Designing a nanobody against a DivIVA domain-containing protein

Our target is a DivIVA domain-containing protein, or possibly one domain of it, from a Candidatus Moranbacteria bacterium. The site lies mostly on two helical stretches and takes in part of the loop between them. Its surface mixes hydrophobic side chains with polar and charged ones.

Here is the target sequence: MMTYDIDPNRSFEQNIFFEVKRRAHEQGVTDLNEYLDLVTEVIAEKLDDGVLTKHDDLTQLRSDLEHRFSELGDVTDEY

And here is the starting nanobody: EVQLLESGGGLVQPGGSLRLSCAASGRTDSIFSMGWFRQAPGKGREFVATIRLDSGSTYYGDSVKGRFTISRDNSKNTAYLQMNSLRAEDTAVYYCAASIFDSPYPDRERDYAYWGQGTQVTVSS

This is the structural model for those sequences.
């Protein structure tokens, strides 16, 4: 039941996704494995910064961000 | 932030044994699993073993199954890798890693957020 990011600003996931996307663009990341490494790196940084805590569902967050790989650009023709 | 400090590497003859230790410090209450990867010269990192800190449940890479045993001591925030029946192909730098994700089989580099500096294991006759 993941309908609950109704807070007034962008969702937490959205902010992290923007950062991952920006880093992926700057580094020229086009490979799925490289993208997934960035996702883990950014999540760990946000945990270190206190933006995320041990009480957040980090596994679900990673899964949600992994599914957004196609939004970086052309995932190419296959789905 | 989590820091990982490995120890126990060295030179050993084929058939011998070594025990690696990895002590975690910092925000260790965020860690679900601790594991080991290894990297031989000219190769990528290979998954070796992992242990869930809450249950003690273990999972091993095929190349070490039956020879290596991972364990943990939660009172010391430390994971151990007992390596028996060592072979020349076990020669590598061994890296301790910690996962912040609740995953049953975290066998990929991307499952791990924190990494140690590595400790050399050399198996040579």
């Amino acid at each position: 039941m993941m309908t609950y990011d109704i807070d007034p600003n962008r969702s937490f996931e959205q902010n992290i996704f923007f950062e991952v996307k920006r880093r992926a663009h700057e580094q020229g990341v086009t490979d799925l494995n490289e993208y997934l490494d960035l996702v883990t790196e950014v999540i760990a940084e946000k945990l270190d910064d206190g933006v995320l805590t041990k009480h957040d569902d980090l596994t679900q967050l990673r899964s949600d961000l992994e599914h957004r790989f196609s939004e970086l650009g052309d995932v190419t023709d296959e789905y | 932030e989590v820091q990982l400090l490995e120890s126990g590497g060295g030179l050993v003859q084929p058939g011998g044994s070594l025990r690696l230790s990895c002590a975690a410090s910092g925000r260790t209450d965020s860690i679900f699993s601790m594991g080991w990867f290894r990297q031989a010269p000219g190769k990528g990192r290979e998954f070796v073993a992992t242990i869930r800190l809450d249950s003690g449940s273990t999972y091993y890479g095929d190349s070490v199954k039956g020879r290596f045993t991972i364990s943990r001591d939660n009172s010391k925030n430390t994971a151990y890798l007992q390596m028996n029946s060592l072979r020349a192909e076990d020669t590598a730098v061994y890296y301790c890693a910690a996962s912040i994700f609740d995953s049953p089989y975290p066998d990929r580099e991307r499952d791990y957020a924190y990494w140690g500096q590595g400790t050399q294991v050399t198996v040579s006759s």

Residues are numbered sequentially along each chain, without an antibody numbering scheme. The nanobody meets the target mainly through its CDR3 loop, with help from CDR1 and its very first residue. Every structure and binding change here is a computer prediction, and none is an experimental observation. Each variant is built on, and compared with, the best design so far, which we call the template. Substitutions are always in the binder.

1. We begin in CDR3 with D102E and Y114E. Asp102 hydrogen-bonds through its backbone to the target's Thr59, while Tyr114 rests against the target's Asp48 and hydrogen-bonds to it. The predicted effect is negative, and the variant has no reliable docked position. Putting a glutamate beside Asp48 could turn a hydrogen bond into repulsion, though either substitution may contribute.

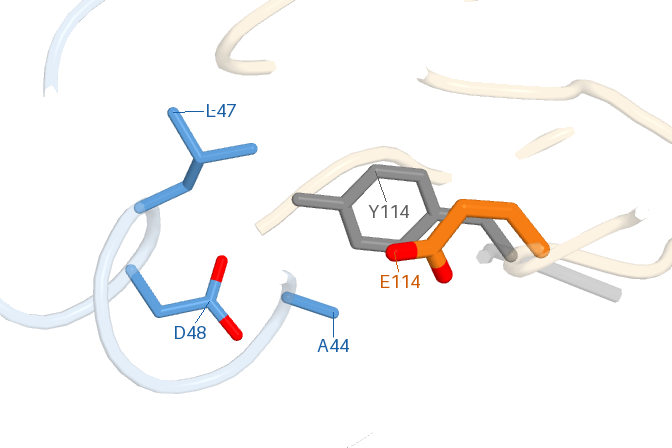
Y114E beside Ala44, Leu47 and Asp48, with the old side chain in gray, the new one in orange and target residues in blue. In every panel, a dashed line is a polar contact in that particular model; a bond that most other predictions lack is treated as absent in the text.

2. Next come R110G and D111E, also in CDR3. Arg110 lies against the target's Leu36 and makes a backbone hydrogen bond to its Thr40; Asp111 forms a salt bridge with its Arg62. This variant is predicted to bind better and becomes the template. Gly110 gives up Leu36 but keeps the backbone bond, and Glu111 keeps the salt bridge. The binder's Glu1 also comes close to the like charge of Asp48. The contacts show no obvious gain, but glycine may let the loop settle more comfortably.

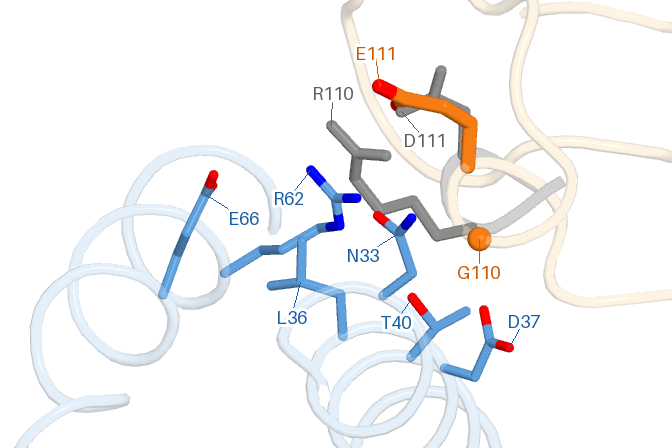
R110G and D111E with the target's Leu36, Asp37, Thr40 and Arg62.

3. Now we pair D29A with Y114L. Asp29, in CDR1, leans on the target's loop residue Lys54 and forms a salt bridge with it, and Tyr114 bonds to Asp48. The variant is predicted to bind much worse, with no dependable placement on the target. Neither new side chain can make its predecessor's polar interaction, which may explain the loss.

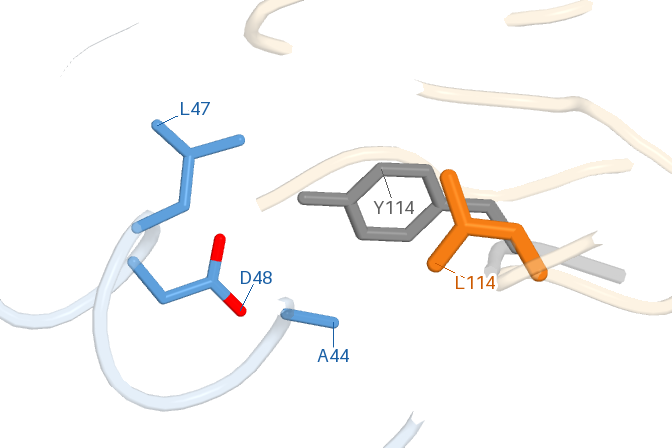
Y114L near the target's Ala44, Leu47 and Asp48.

4. Consider I100V with D102T. In CDR3, Ile100 nestles against the target's Leu47 and Leu58, and Asp102 makes its backbone bond to Thr59. Here the predicted effect is negative. Valine still reaches both leucines, threonine adds a hydrogen bond to Thr59, and Tyr114 picks up contact with the target's Ala44. The contacts don't explain the decline; perhaps valine fills the space less well, or the lost negative charge matters.

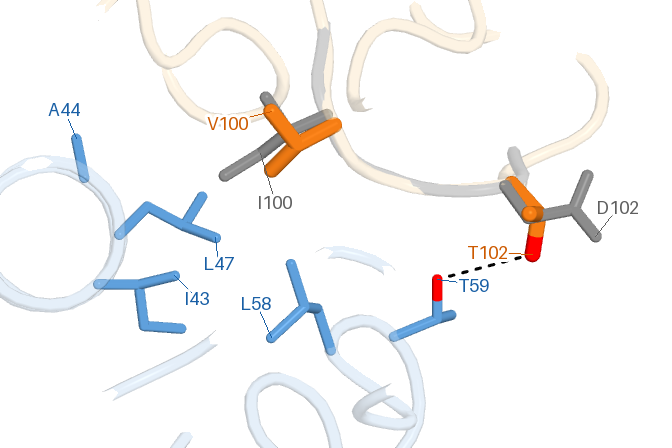
I100V and D102T with the target's Leu47, Leu58 and Thr59.

5. D29Y comes on its own, replacing the aspartate that pairs with Lys54. The variant is predicted to bind worse. Tyrosine still lies against the lysine, but the salt bridge is gone, so the value of this position seems to lie in its charge.

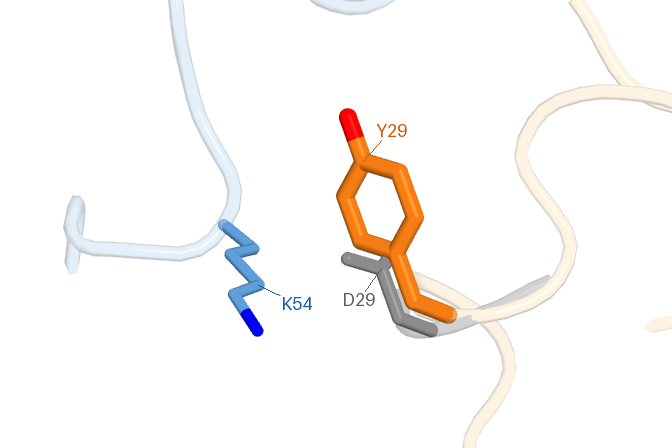
D29Y next to the target's Lys54.

6. With E111D, the glutamate that bridges to Arg62 returns to its original aspartate. The predicted effect is positive, and we adopt this template, which differs from the start only by R110G. The salt bridge holds, the Gly110 backbone gains a hydrogen bond to Arg62, and the binder's Arg108 gains a salt bridge with the target's Glu66. The shorter acid probably draws the loop closer. We can also now credit the earlier improvement to the glycine.

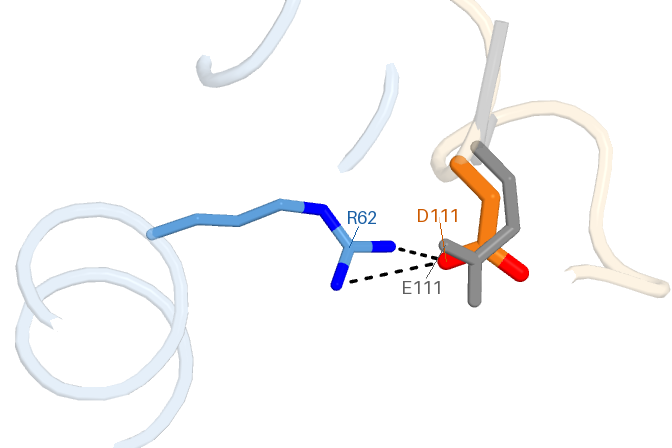
E111D facing the target's Arg62.

7. Take G110Q together with Y114V. The Gly110 backbone now hydrogen-bonds to the target's Asp37, Thr40 and Arg62, and Tyr114 to Asp48. The predicted effect is strongly negative, and no trustworthy complex emerges. Glutamine may crowd the closely seated loop, while valine cannot bond to Asp48; we cannot separate the two.

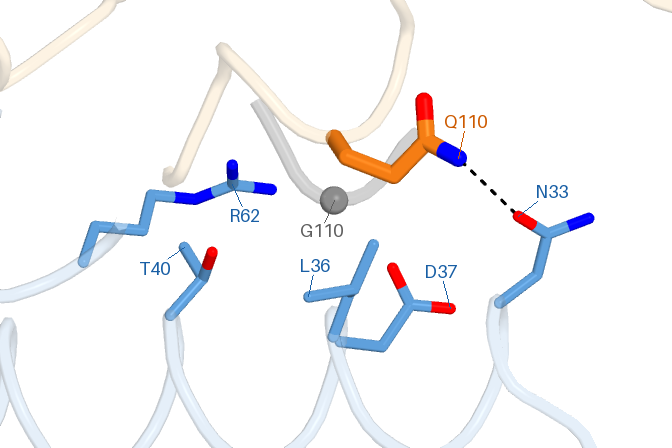
G110Q among the target's Leu36, Asp37, Thr40 and Arg62.

8. At the same positions we try G110E and Y114R, again replacing the backbone-bonded glycine and the partner of Asp48. This pair is predicted to bind far worse, and its docking is uncertain. Arginine could in principle pair with Asp48, but there is no evidence that it does. Glutamate may also be unwelcome so near the acidic Asp37.

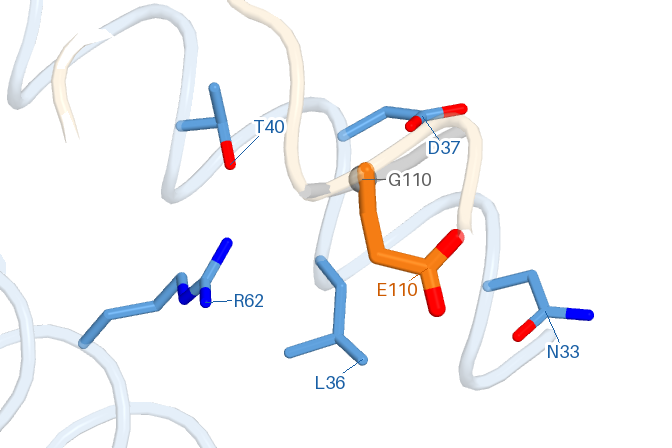
G110E with the target's Asp37, Thr40 and Arg62.

9. Here R108F accompanies Y114R. Arg108, in CDR3, bridges to Glu66 while sitting near the like-charged Arg62, and Tyr114 bonds to Asp48. Again the predicted effect is negative and large, without a credible binding position. Phenylalanine removes a possible repulsion but forfeits the salt bridge, and losing the tyrosine could matter just as much.

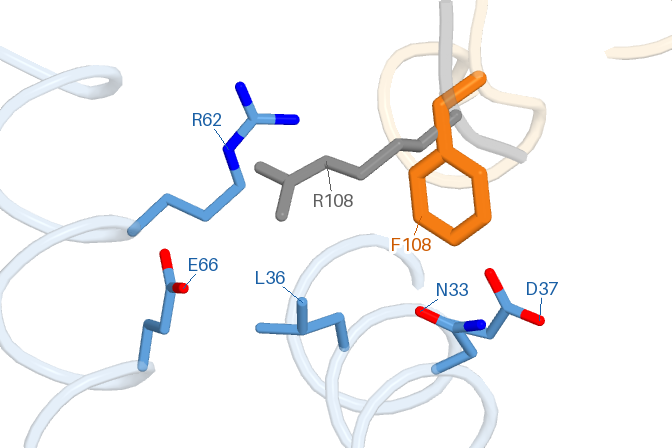
R108F near the target's Arg62 and Glu66.

10. We turn to S30G and D102E. Ser30, in CDR1, only grazes Leu47, and Asp102 has its backbone bond to Thr59. The variant is predicted to bind much worse. Glu102 keeps that bond, and Gly30 makes no lasting contact. Such small contact changes don't account for so large a drop, though glycine might loosen CDR1.

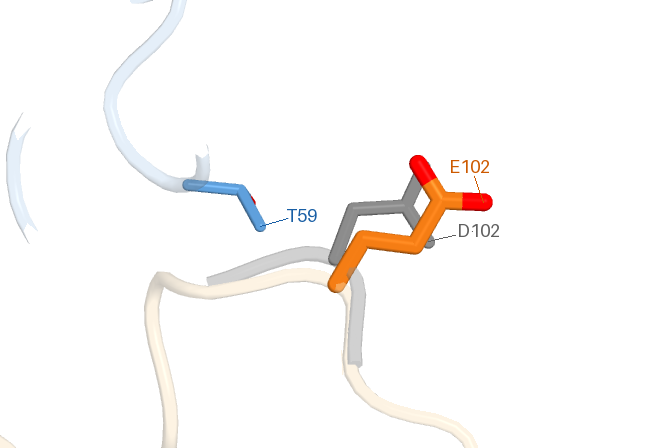
D102E beside the target's Thr59.

11. F101W alters a single CDR3 residue, the phenylalanine that sits among the target's Thr40, Ile43, Leu58 and Arg62. The predicted effect is sharply negative, and the nanobody can no longer be placed with confidence. Tryptophan is also aromatic, so the likely trouble is that its larger ring system doesn't fit this pocket.

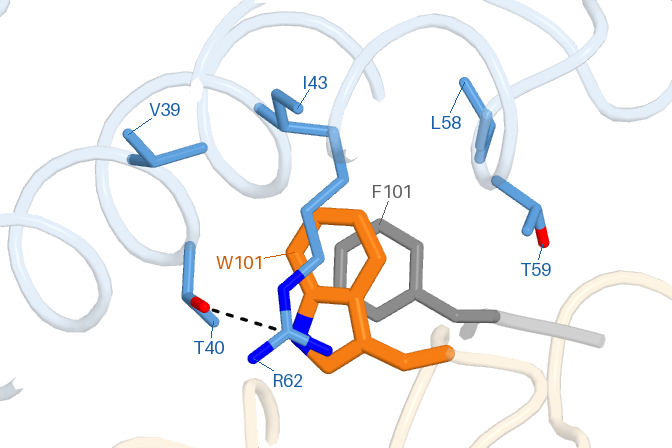
F101W surrounded by the target's Thr40, Ile43, Leu58 and Arg62.

12. Now F101I joins G110A, changing both the ring in that pocket and the glycine bonded to Asp37, Thr40 and Arg62. The combination is predicted to bind far worse and yields no reliable complex. Branched isoleucine may be a poor stand-in for a flat ring, and even alanine's methyl group could disturb the loop. Either might be responsible.

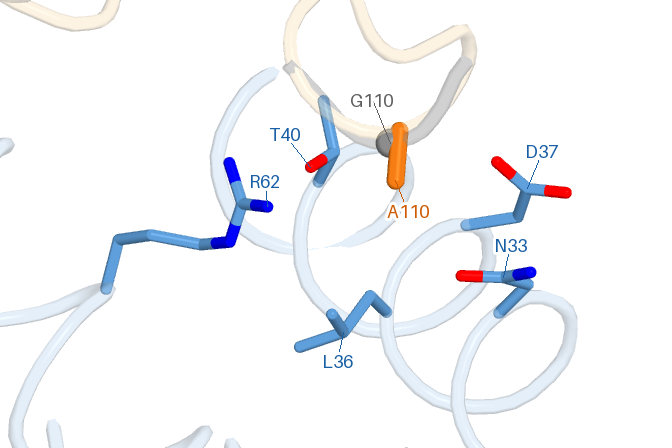
G110A with the target's Asp37, Thr40 and Arg62.

13. The next pair is R108Q and A113G. Arg108 bridges to Glu66, and Ala113, in CDR3, just brushes Thr40 and Ala44. We get a strongly negative predicted effect, with the binding position unresolved. Neutral glutamine cannot form the salt bridge, and a glycine at 113 may make the loop too flexible.

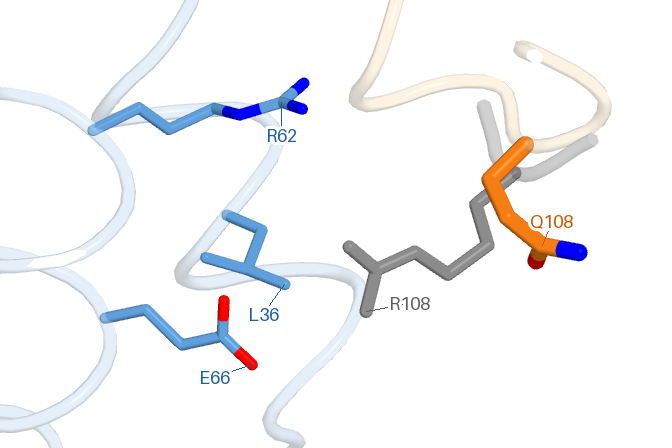
R108Q near the target's Leu36, Arg62 and Glu66.

14. Y114L now appears alone, replacing the tyrosine that hydrogen-bonds to Asp48. It is predicted to bind much worse, with no convincing docked structure. So losing this tyrosine can be enough by itself. Its hydroxyl, its ring or both probably matter, which fits the earlier variants carrying glutamate, leucine, valine or arginine here.

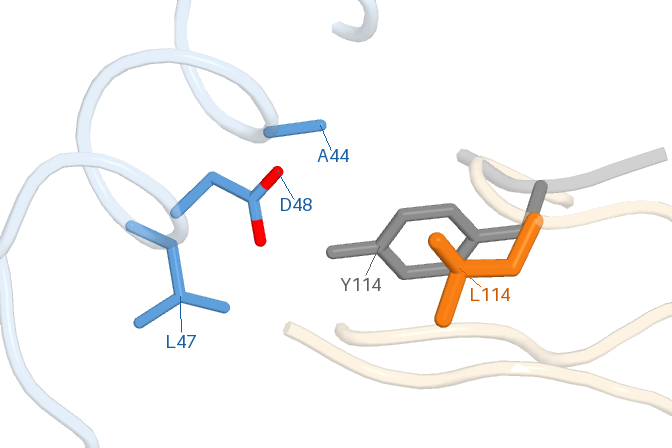
Y114L alongside the target's Ala44, Leu47 and Asp48.

15. R108D and G110K change the arginine paired with Glu66 and the glycine whose backbone meets Asp37, Thr40 and Arg62. The predicted effect is heavily negative, and the docking is again unreliable. Aspartate may repel Glu66, and lysine may bring unwanted bulk and positive charge near Arg62.

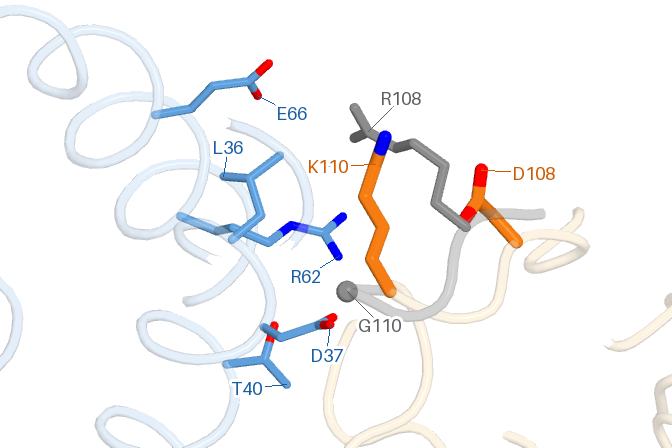
R108D and G110K with the target's Asp37, Thr40, Arg62 and Glu66.

16. We combine R27I with D102T. Arg27, in CDR1, hydrogen-bonds to the backbone of Leu47, and Asp102 uses its own backbone to reach Thr59. This variant is predicted to bind worse. Ile27 has no stable contact, while Thr102 again adds a hydrogen bond to Thr59. Both variants with this threonine decline, so it may be a liability, but it is never tested alone.

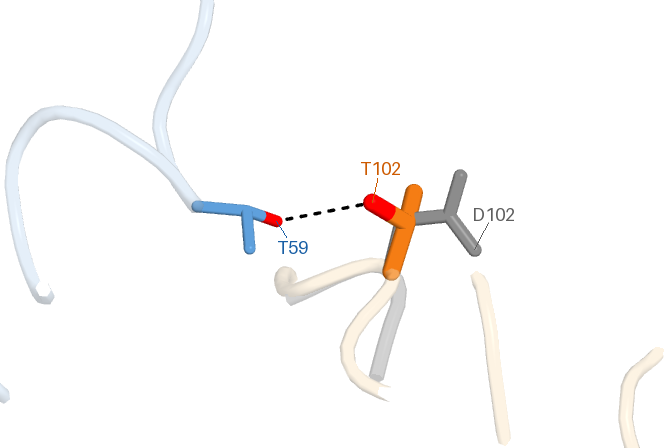
D102T next to the target's Thr59.

17. Then we have R27Q with S103F. Arg27 bonds to the Leu47 backbone, and Ser103, in CDR3, makes only glancing contact with Thr59. The variant is predicted to bind far better and takes over as the template. Gln27 has no persistent contact, but Phe103 lies against Thr59 and Arg62. An aromatic ring suits threonine's methyl group and arginine's long, flat-tipped side chain. That makes Phe103 the likelier source of the gain, although neither substitution is isolated.

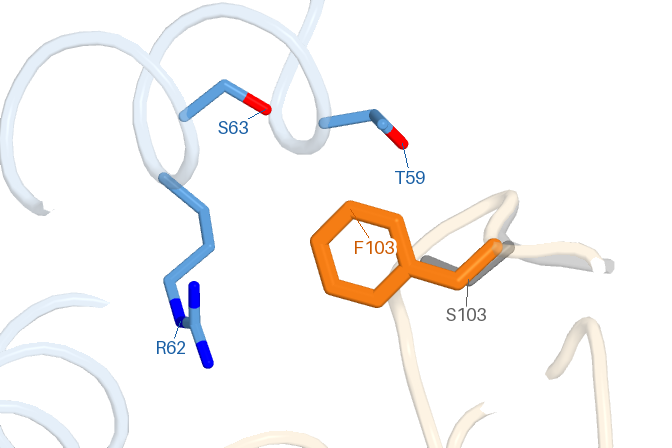
S103F with the target's Thr59, Arg62 and Ser63.

18. On this template we make D102H and R108W. Asp102 now rests against Thr59 as well as bonding to it, and Arg108 still bridges to Glu66. The predicted effect is large and negative, leaving no dependable complex. Both positions trade a charged side chain for a ring, so the lost salt bridge, crowding or both may be involved.

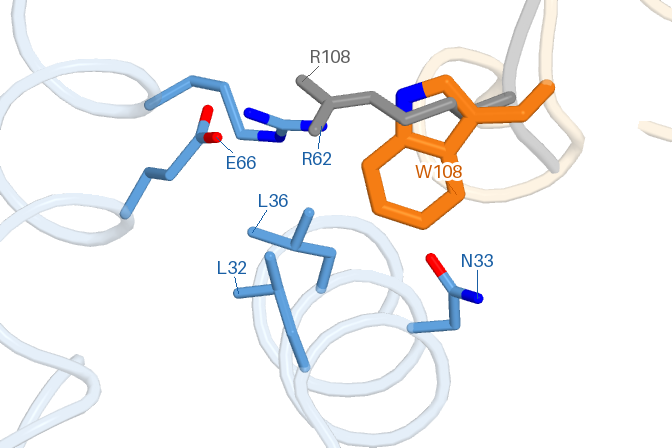
R108W, with the variant laid onto the template's docked position, near the target's Leu36, Arg62 and Glu66.

19. Y112G replaces a CDR3 tyrosine that has only a faint contact with Thr40. The variant is predicted to bind much worse and cannot be docked reliably. That contact hardly explains the result. More likely, the tyrosine supports the loop's shape, and glycine leaves it too mobile.

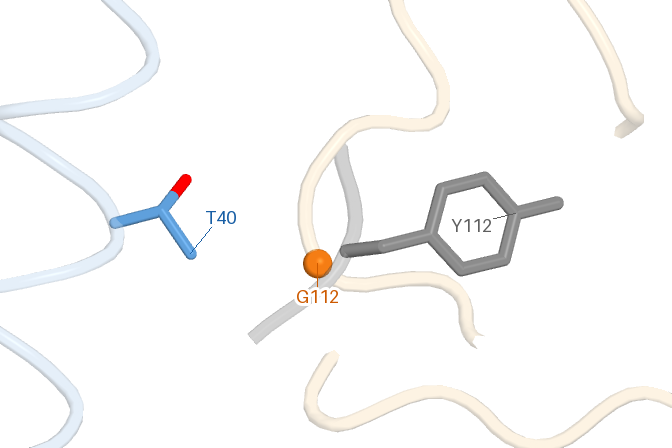
Y112G near the target's Thr40.

The best design overall is variant 17, carrying R27Q, S103F and R110G. It is predicted to bind far better than the starting nanobody, and its interface is modelled with confidence.

Here is its sequence: EVQLLESGGGLVQPGGSLRLSCAASGQTDSIFSMGWFRQAPGKGREFVATIRLDSGSTYYGDSVKGRFTISRDNSKNTAYLQMNSLRAEDTAVYYCAASIFDFPYPDREGDYAYWGQGTQVTVSS

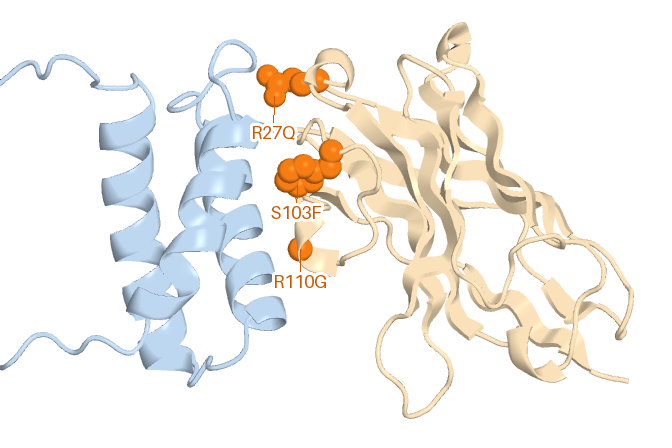
The whole final complex, with the target in pale blue, the binder in pale orange and side chains that differ from the start as orange spheres.

So what does this target want from a binder? The predictions favor a hydrophobic center in CDR3: Ile100 against the target's Leu47 and Leu58, Phe101 in the pocket formed by Thr40, Ile43, Leu58 and Arg62, and probably an aromatic ring at 103 over Thr59 and Arg62. Beside these, they favor glycine at 110, with its backbone bonded to the target, and aspartate rather than glutamate at 111 to pair with Arg62.

Around the edges, they favor the binder's Asp29 for Lys54 and its Tyr114 for Asp48. Keeping Arg108 for Glu66 and Asp102 beside Thr59 also looks sensible, though those positions only change alongside others. The hydrogen bond from Arg27 appears dispensable, at least with Phe103 present.

The predictions argue against enlarging Phe101, removing the charge at 29, replacing Tyr114 and restoring a side chain at 110. They also warn against stripping Tyr112 down to glycine: a residue that scarcely meets the target may still hold the binding loop in shape.